The surface covered by this nanobody lay mostly along the strands and loops of a bacterial HNH domain-containing protein, where valine, leucine and proline side chains formed a nonpolar patch bordered by aspartates. All structures and shifts in binding described here were computed, and none was checked by experiment.

Target: MIFDYPSQRTERTHGPSGYSTYESYRPWLRDEFTFRCVYCLKREMWGQVTCEFELDHFEPQSVVPDRELDYFNLIYACSRCNSVKLNQGISDPLKILTSNFVVVLPDGALVSDNLDAKRIISQIDLDSPKLRSWRVMWMRIVDLANERDANLYQQLTGFPPDLPDLGRLRPPSNSRPQCIAMSWFAKRQLGHLPQSY

Starting nanobody: QVQLVESGGGMVQPGGSLRLSCAASGFTFSEYFMSWVRRAPGKGPEWVSTITSKGGDGYYADSVKGRFTISRDNAKNTLYLQMNSLKPEDTALYYCARVSSSQGSNYGYSHWGQGTQVTVSS

Backbone model:
């Protein structure tokens, strides 16, 4: 299902550090977040004209100034979700917005038994009538393409053509260098890139 | 091994009632959302209802709201569907399904039972 939240992870898989601006982390975040908004799971390719993806601090700089350039405090999200979040403090969405805690129903509703997940869903307004309708629309489009048009299905669910080559970036430091060999670009170079995600 | 075994199906007249059961084993039942899904002849799977892992909230397709009630007993590892005011269009094979983040066209269910037949006819 195209709105399945990812499995919970105990730690981040990428760990570049030492950049002088947080925008330098963008290729690393794009790869780690699989080209999707961490909150609503919007794909980069679905919003090329009217929606941009932004880097944000899930613990605000005003509260934790020492983490402004800390990769582990950076997340990848669409402009809509970031606008709703603004400067609110939230729990780490990579740990909380997971398949163990959050289910997307066929009517587009987001449901959870987890109190932290319910809080993020409320803070980002992820279960609004507009987002429910948006999810249902995309589920119907993708289901029809899957049944009737394999090329369209690939266009809707395939990877962006501009995969970041993390091996060329040369950050000042990287605490998780294995991420380079496990990146989506590296998988494509080895012929192991899935046709859809 | 995850196993889901549905029971309680049968033939009933319009306006009648049935209660479906699903016995679960091979996993920690209380940690998973559970769903009922049905398949009418010649049609694809249709979501009927979902219940949260703790059993506090049930969710329903519009076609069954007010008539069907999902419940679970986590001490007995059993999922239930109470079906009232049955209509001919409710005739289908009803499946118990464990909700998961698995990929594919099956609405994100990791495991399915064998199904139990419900037939509503005069």
């Amino acid at each position: 299902m195209i709105f399945d939240y990812p499995s919970q992870r105990t730690e981040r898989t990428h760990g570049p550090s030492g950049y002088s601006t947080y925008e330098s982390y963008r290729p690393w975040l794009r790869d780690e977040f699989t080209f999707r908004c961490v909150y609503c799971l919007k794909r980069e390719m679905w919003g090329q004209v009217t929606c941009e993806f932004e880097l944000d601090h899930f613990e605000p700089q005003s509260v934790v100034p020492d983490r402004e350039l800390d990769y582990f405090n950076l997340i990848y999200a669409c402009s809509r979700c970031n606008s709703v979040k603004l400067n609110q403090g939230i729990s780490d969405p990579l740990k909380i917005l997971t398949s163990n805690f959050v289910v997307v129903l066929p009517d587009g509703a987001l449901v959870s038994d987890n109190l932290d997940a319910k809080r993020i869903i409320s803070q980002i307004d992820l279960d609004s009538p507009k987002l429910r309708s948006w999810r249902v629309m995309w589920m119907r489009i993708v289901d029809l393409a899957n049944e009737r048009d394999a090329n369209l299905y690939q266009q809707l669910t395939g990877f962006p053509p501009d995969l970041p080559d993390l091996g060329r970036l040369r950050p000042p430091s990287n605490s998780r260098p294995q991420c380079i060999a496990m990146s989506w670009f590296a998988k494509r170079q080895l012929g192991h890139l899935p046709q859809s995600y | 091994q995850v196993q889901l075994v549905e029971s309680g199906g049968g033939m009933v007249q319009p306006g009648g009632s049935l209660r479906l059961s699903c016995a679960a084993s091979g996993f920690t039942f209380s940690e998973y959302f559970m769903s009922w899904v049905r398949r009418a002849p010649g049609k694809g799977p249709e979501w009927v209802s979902t219940i949260t892992s703790k059993g506090g909230d049930g969710y329903y397709a519009d076609s069954v709201k007010g008539r069907f009630t999902i419940s679970r007993d986590n001490a007995k590892n059993t999922l239930y569907l109470q079906m009232n005011s049955l209509k001919p269009e409710d005739t289908a094979l009803y499946y118990c399904a464990r909700v998961s983040s698995s990929q594919g066209s099956n609405y994100g269910y990791s495991h399915w039972g064998q199904g139990t037949q419900v037939t509503v006819s005069s």

Numbering is sequential along each chain and follows no antibody scheme. At the start, the binder's Phe33 (CDR1), Trp47 (framework), Thr50 and Tyr59 (both CDR2) covered the patch. CDR2 residues 52 to 54 gathered around target Asp113, while CDR3 touched target Ser99, Val103 and Pro106.

## T50W and G104F

Binder Thr50 rested against target Leu105, while Gly104 in CDR3 had no lasting contact. The variant with T50W and G104F was predicted to fall far below the starting baseline. It could not be placed reliably on the target. Tryptophan may have been too bulky, though the two changes were not separated.

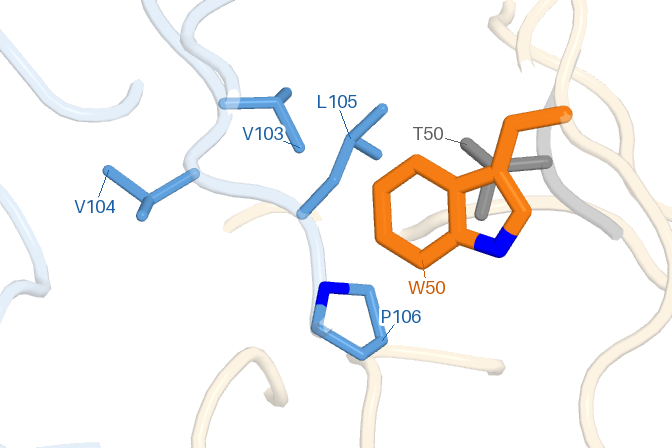
T50W near target Val103, Val104, Leu105 and Pro106, with the old side chain gray, the new one orange and the target blue. Only one of the repeated predictions is pictured each time, with dashes for its possible hydrogen bonds; the description keeps to bonds found in a majority of the models.

## T50D and V99M

Binder Thr50 and Val99 leaned on target Leu105 and Val103, respectively. Together, T50D and V99M badly hurt predicted binding. No convincing binding mode emerged, possibly because burying a charge against leucine is costly.

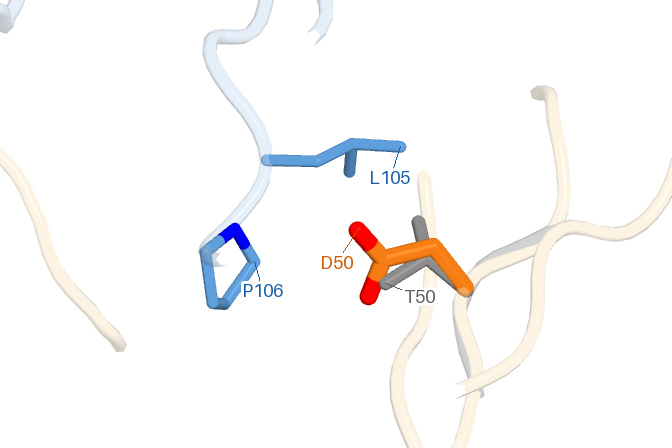
T50D, laid onto the earlier design's pose, beside target Leu105 and Pro106.

## S101R and Y107K

In the binder's CDR3, Ser101 touched target Ser99, and Tyr107 lay against target Pro106. The computed effect of S101R with Y107K was favorable, and this variant became the baseline. Arg101 made a backbone hydrogen bond to target Ser99, while Lys107 had no consistent partner. The new bond may have helped, but neither change could be credited alone.

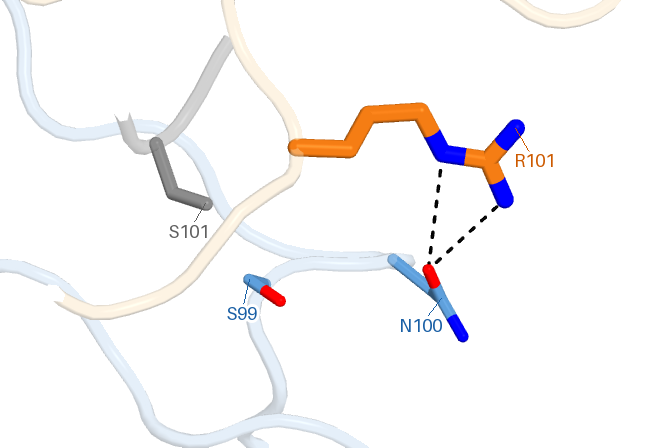
S101R near target Ser99 and Asn100, with the old binder laid onto the new pose.

## V99L and G104N

Binder Val99 sat against target Val103, and Gly104 had no regular contact. Placed in the baseline, V99L and G104N appeared unfavorable to modelled binding. The binder shifted, and Leu99 only grazed Val103, suggesting that the longer side chain fitted less well.

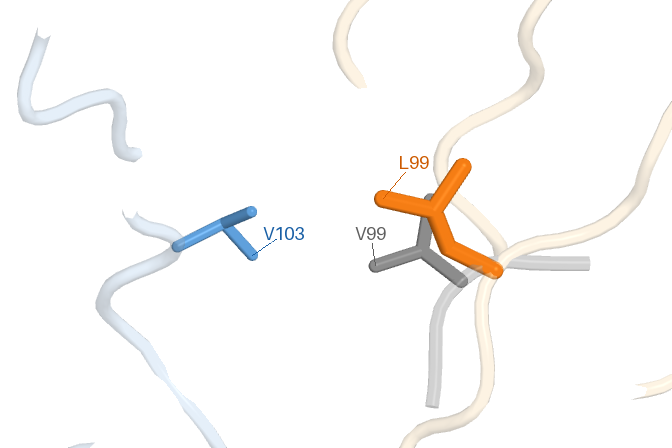
V99L beside target Val103.

## S53D and N106M

Binder Ser53 hydrogen-bonded to target Asp113 through both backbone and side chain, while Asn106 in CDR3 brushed target Met1. The binder with S53D and N106M was predicted to underperform the baseline. Asp53 put a negative charge beside Asp113, making repulsion a likely cause. Met106 found no stable contact, and binder Phe33 lost its contact with target Ser112.

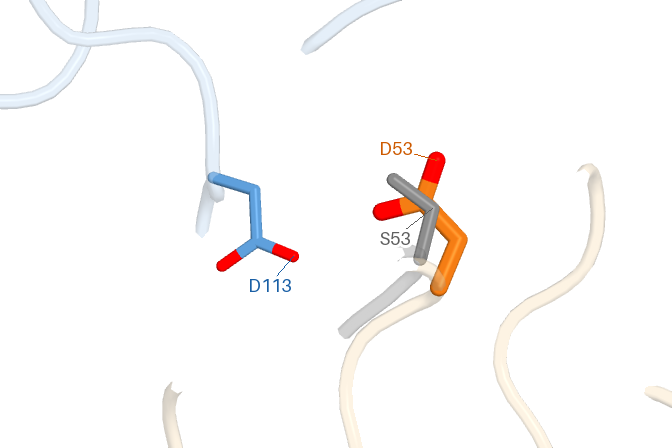
S53D beside target Asp113.

## T50M and S102N

Binder Thr50 met target Leu105, and Ser102 in CDR3 lightly touched target Asp4. The T50M and S102N changes hurt computed binding. Met50 reached target Leu105 and Val111, while Asn102 skimmed target Ser7, Ser99 and Asn100. The binder also moved, so the added contacts may have come at the expense of the overall fit.

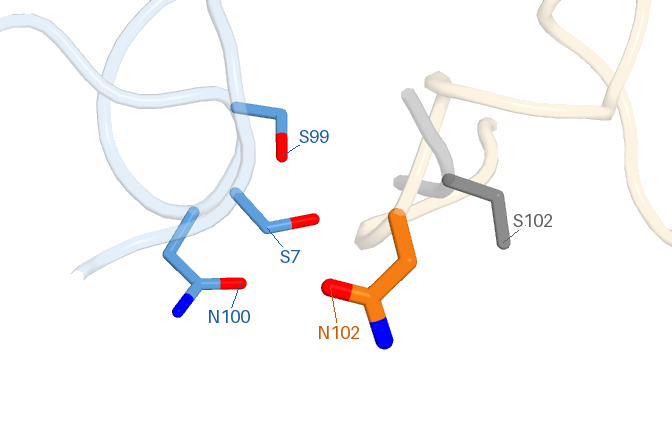
S102N near target Ser7, Ser99 and Asn100.

## T52Q

Binder Thr52 pressed against target Asp113 and hydrogen-bonded to it. The predicted effect of T52Q was detrimental. Gln52 made only glancing contact with target Val111, Ser112 and Asp113, although binder Tyr59 picked up target Ala109. Glutamine was probably too long to reproduce threonine's bond.

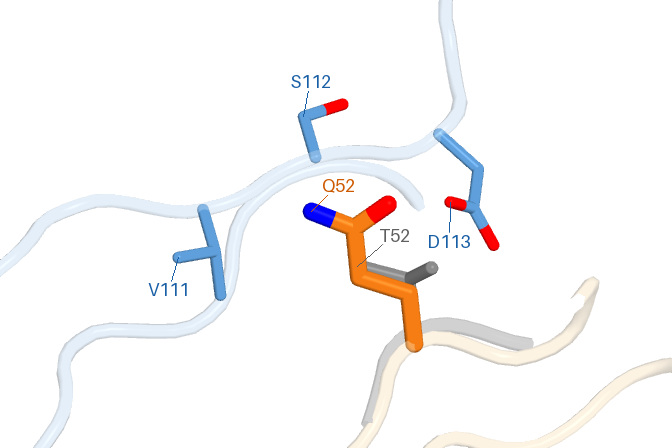
T52Q near target Val111, Ser112 and Asp113.

## T50F

This variant changed only binder Thr50, the neighbor of target Leu105. In the model, T50F seemed strongly unfavorable to binding. The nanobody had no dependable placement, which suggested too little room for an aromatic ring, consistent with the tryptophan variant.

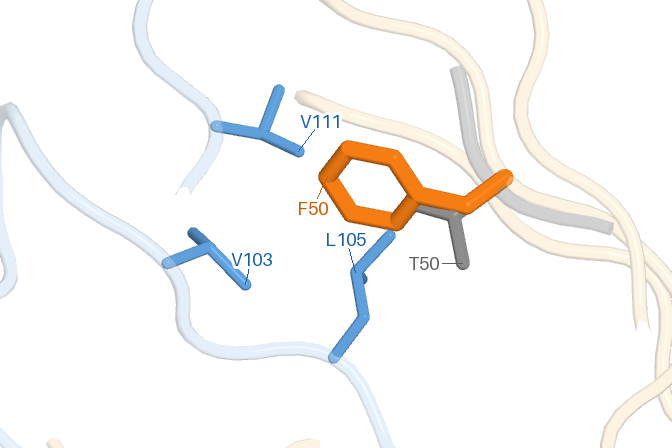
T50F near target Val103, Leu105 and Val111.

## G55L

Gly55 in the binder's CDR2 had no persistent contact with the target. The binder with G55L was predicted to outbind the baseline, and replaced it. Leu55 made a backbone hydrogen bond to target Asp113 and nestled against both that residue and target Lys118. Leucine likely supplied a nonpolar surface for the lysine's hydrocarbon stem.

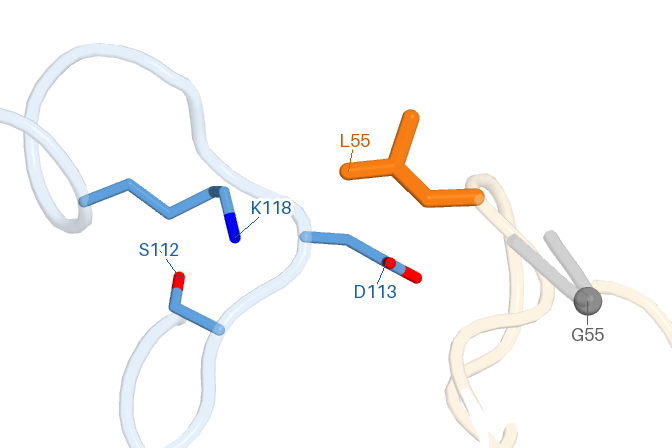
G55L near target Ser112, Asp113 and Lys118, with the old binder laid onto the new pose.

## Y59V and G104Y

Binder Tyr59 covered target Leu105 and Val111, and Gly104 now had a backbone hydrogen bond to target Asp4. The Y59V and G104Y pair was roughly neutral for predicted binding and was not kept. In a shifted pose, Val59 retained only Val111, and Tyr104 grazed target Met1 and Asp4. Binder Trp47 traded target Pro106 for Ala109, while Thr50 and Leu55 gained target Val111 and Leu115, respectively. Gains and losses may have cancelled.

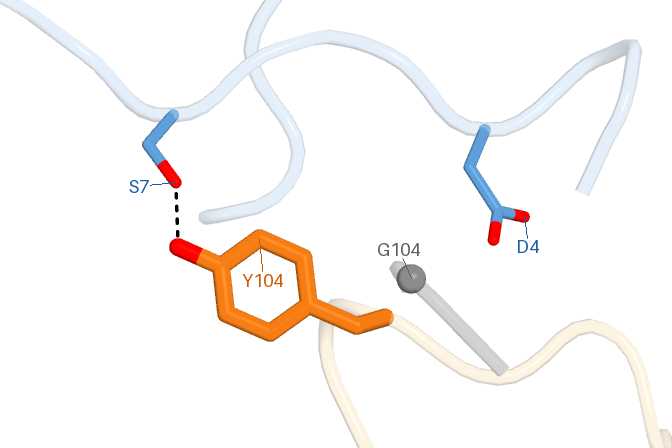
G104Y near target Asp4 and Ser7.

## K54R and L55R

Binder Lys54 and Leu55 both lay against target Asp113 and made backbone hydrogen bonds to it, with Leu55 also touching target Lys118. The modelled effect of K54R with L55R was severely detrimental. Arg54 kept only its backbone bond, while Arg55 lost leucine's contacts and brought a positive charge near Lys118. Repulsion plausibly compounded the lost packing.

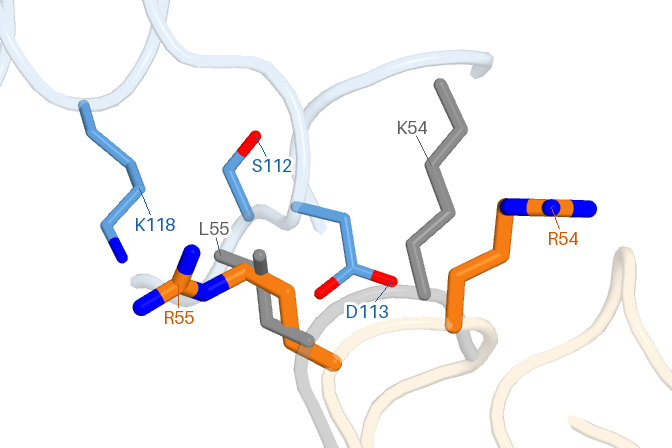
L55R and K54R near target Ser112, Asp113 and Lys118.

## F33S and L55V

Binder Phe33 spanned target Val103, Val111, Ser112 and Asp113, while Leu55 engaged target Asp113 and Lys118. Added to the baseline, F33S and L55V looked highly unfavorable to computed binding. No trustworthy complex resulted. Losing the broad aromatic contact was a likely cause, though the shorter valine may have contributed.

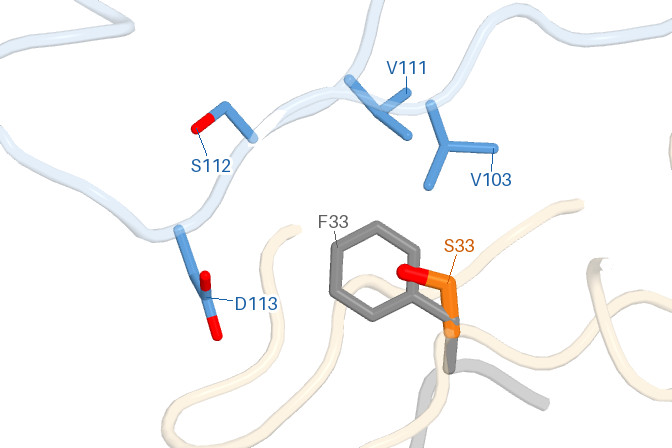
F33S near target Val103, Val111, Ser112 and Asp113.

## Y59W

Binder Tyr59 lay across target Leu105 and Val111. The variant with Y59W was expected to bind less well than the baseline. Trp59 kept both partners and added target Ala109, so the contacts did not explain the decline.

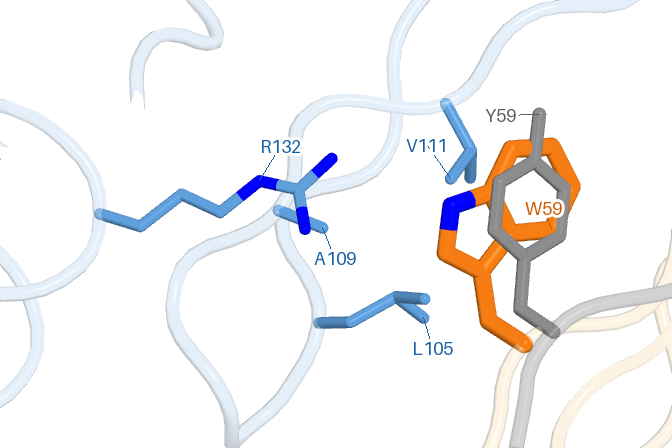
Y59W near target Leu105, Ala109, Val111 and Arg132.

## T52A and R101T

Binder Thr52 hydrogen-bonded to target Asp113, while Arg101 by now only brushed target Ser99 and Asn100. The T52A and R101T changes weakened predicted binding. Ala52 scarcely reached Asp113, and Thr101 stayed in faint contact with Ser99. The missing hydroxyl at position 52 seemed the likelier explanation.

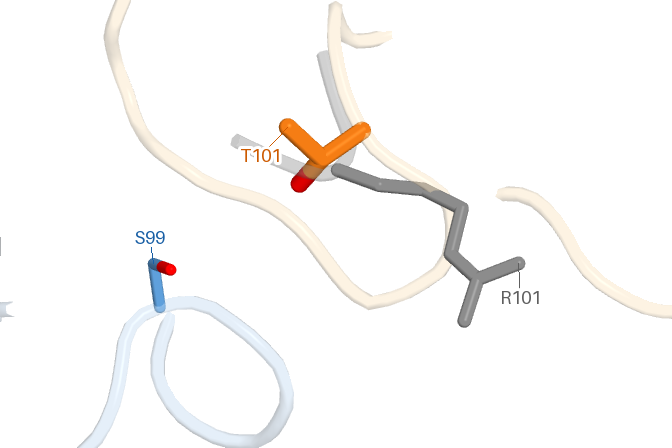
R101T beside target Ser99.

## T52N

Here asparagine replaced binder Thr52, a hydrogen-bond partner of target Asp113. The effect of T52N on modelled binding was detrimental. Asn52 still touched Asp113 but made no hydrogen bond, and binder Leu55 lost both its bond and its packing with that aspartate. Threonine may therefore have helped position the neighboring loop.

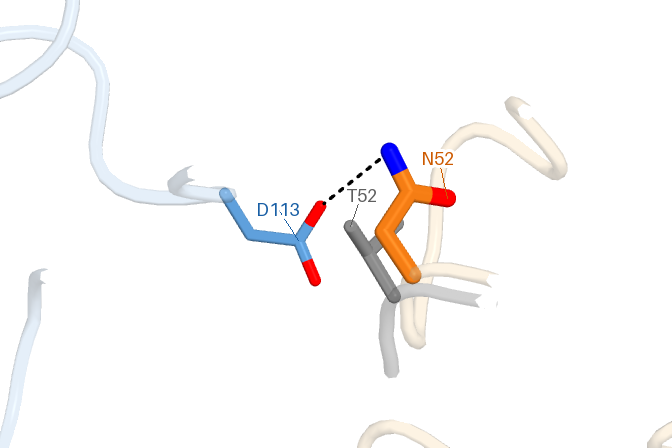
T52N beside target Asp113.

## F33T and Y59W

Binder Phe33 covered target Val103 and Val111 through Asp113, while Tyr59 met target Leu105 and Val111. Together, F33T and Y59W appeared very unfavorable to predicted binding. The model offered no reliable arrangement of the two proteins. Since Y59W alone had done less harm, removing the phenylalanine probably added to the damage.

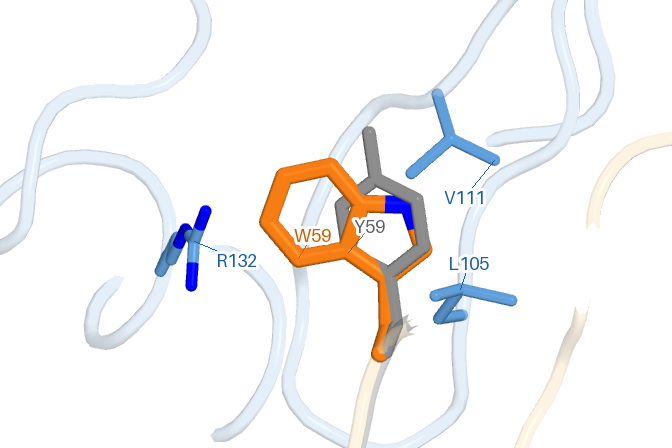
Y59W, laid onto the earlier design's pose, near target Leu105, Val111 and Arg132.

## S53A and R101G

Binder Ser53 bonded to target Asp113 through backbone and side chain, while Arg101 skimmed target Ser99 and Asn100. The binder with S53A and R101G was predicted to outbind the baseline, and both changes were kept. The pose shifted, with Ala53 retaining the backbone bond and Gly101 just reaching target Asp4. The contacts gave no clear reason for the gain, though glycine may have let CDR3 settle differently.

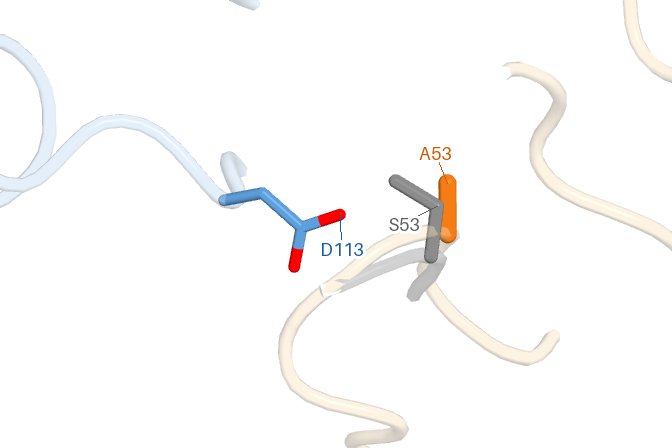
S53A beside target Asp113.

## What the predictions favored

The best design carried S53A, G55L, R101G and Y107K, with glycine standing where the start had Ser101. Its predicted binding was far better than the start's, and its interface was modelled with moderate confidence.

Final nanobody: QVQLVESGGGMVQPGGSLRLSCAASGFTFSEYFMSWVRRAPGKGPEWVSTITAKLGDGYYADSVKGRFTISRDNAKNTLYLQMNSLKPEDTALYYCARVSGSQGSNKGYSHWGQGTQVTVSS

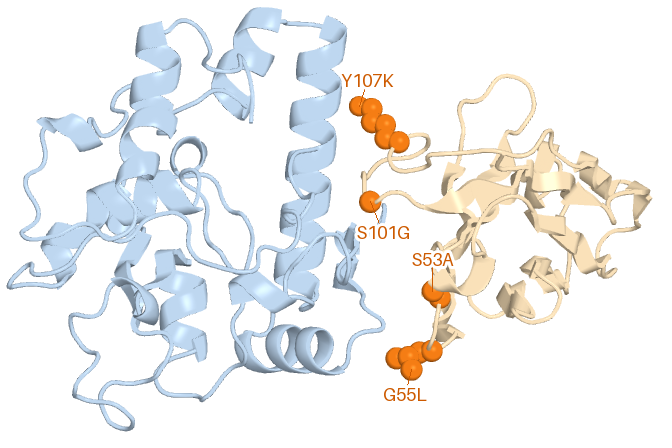
The final complex, with the target pale blue, the binder pale orange and side chains that differ from the start as orange spheres.

The predictions favored a CDR2 that surrounded target Asp113 with hydrogen bonds, from the side chain of Thr52 and the backbone of residues 53 to 55. Threonine did better at position 52 than glutamine or asparagine, whereas alanine sufficed at 53. Target Lys118 was best met by nonpolar Leu55, alongside a salt bridge from binder Asp57.

Over the target's nonpolar patch, the preferred binder kept aromatic Phe33 and Trp47, small Thr50, and tyrosine rather than tryptophan at 59. CDR3 contacts varied more. In the final model, binder Ser102 and Lys107 touched target Met1, Gln103 met target Val104, and Lys107 formed a salt bridge with target Asp143, though none of these contacts was tested alone.

The predictions argued against bulky or acidic side chains at binder position 50, small polar replacements for Phe33, and like charges beside target Asp113 or Lys118.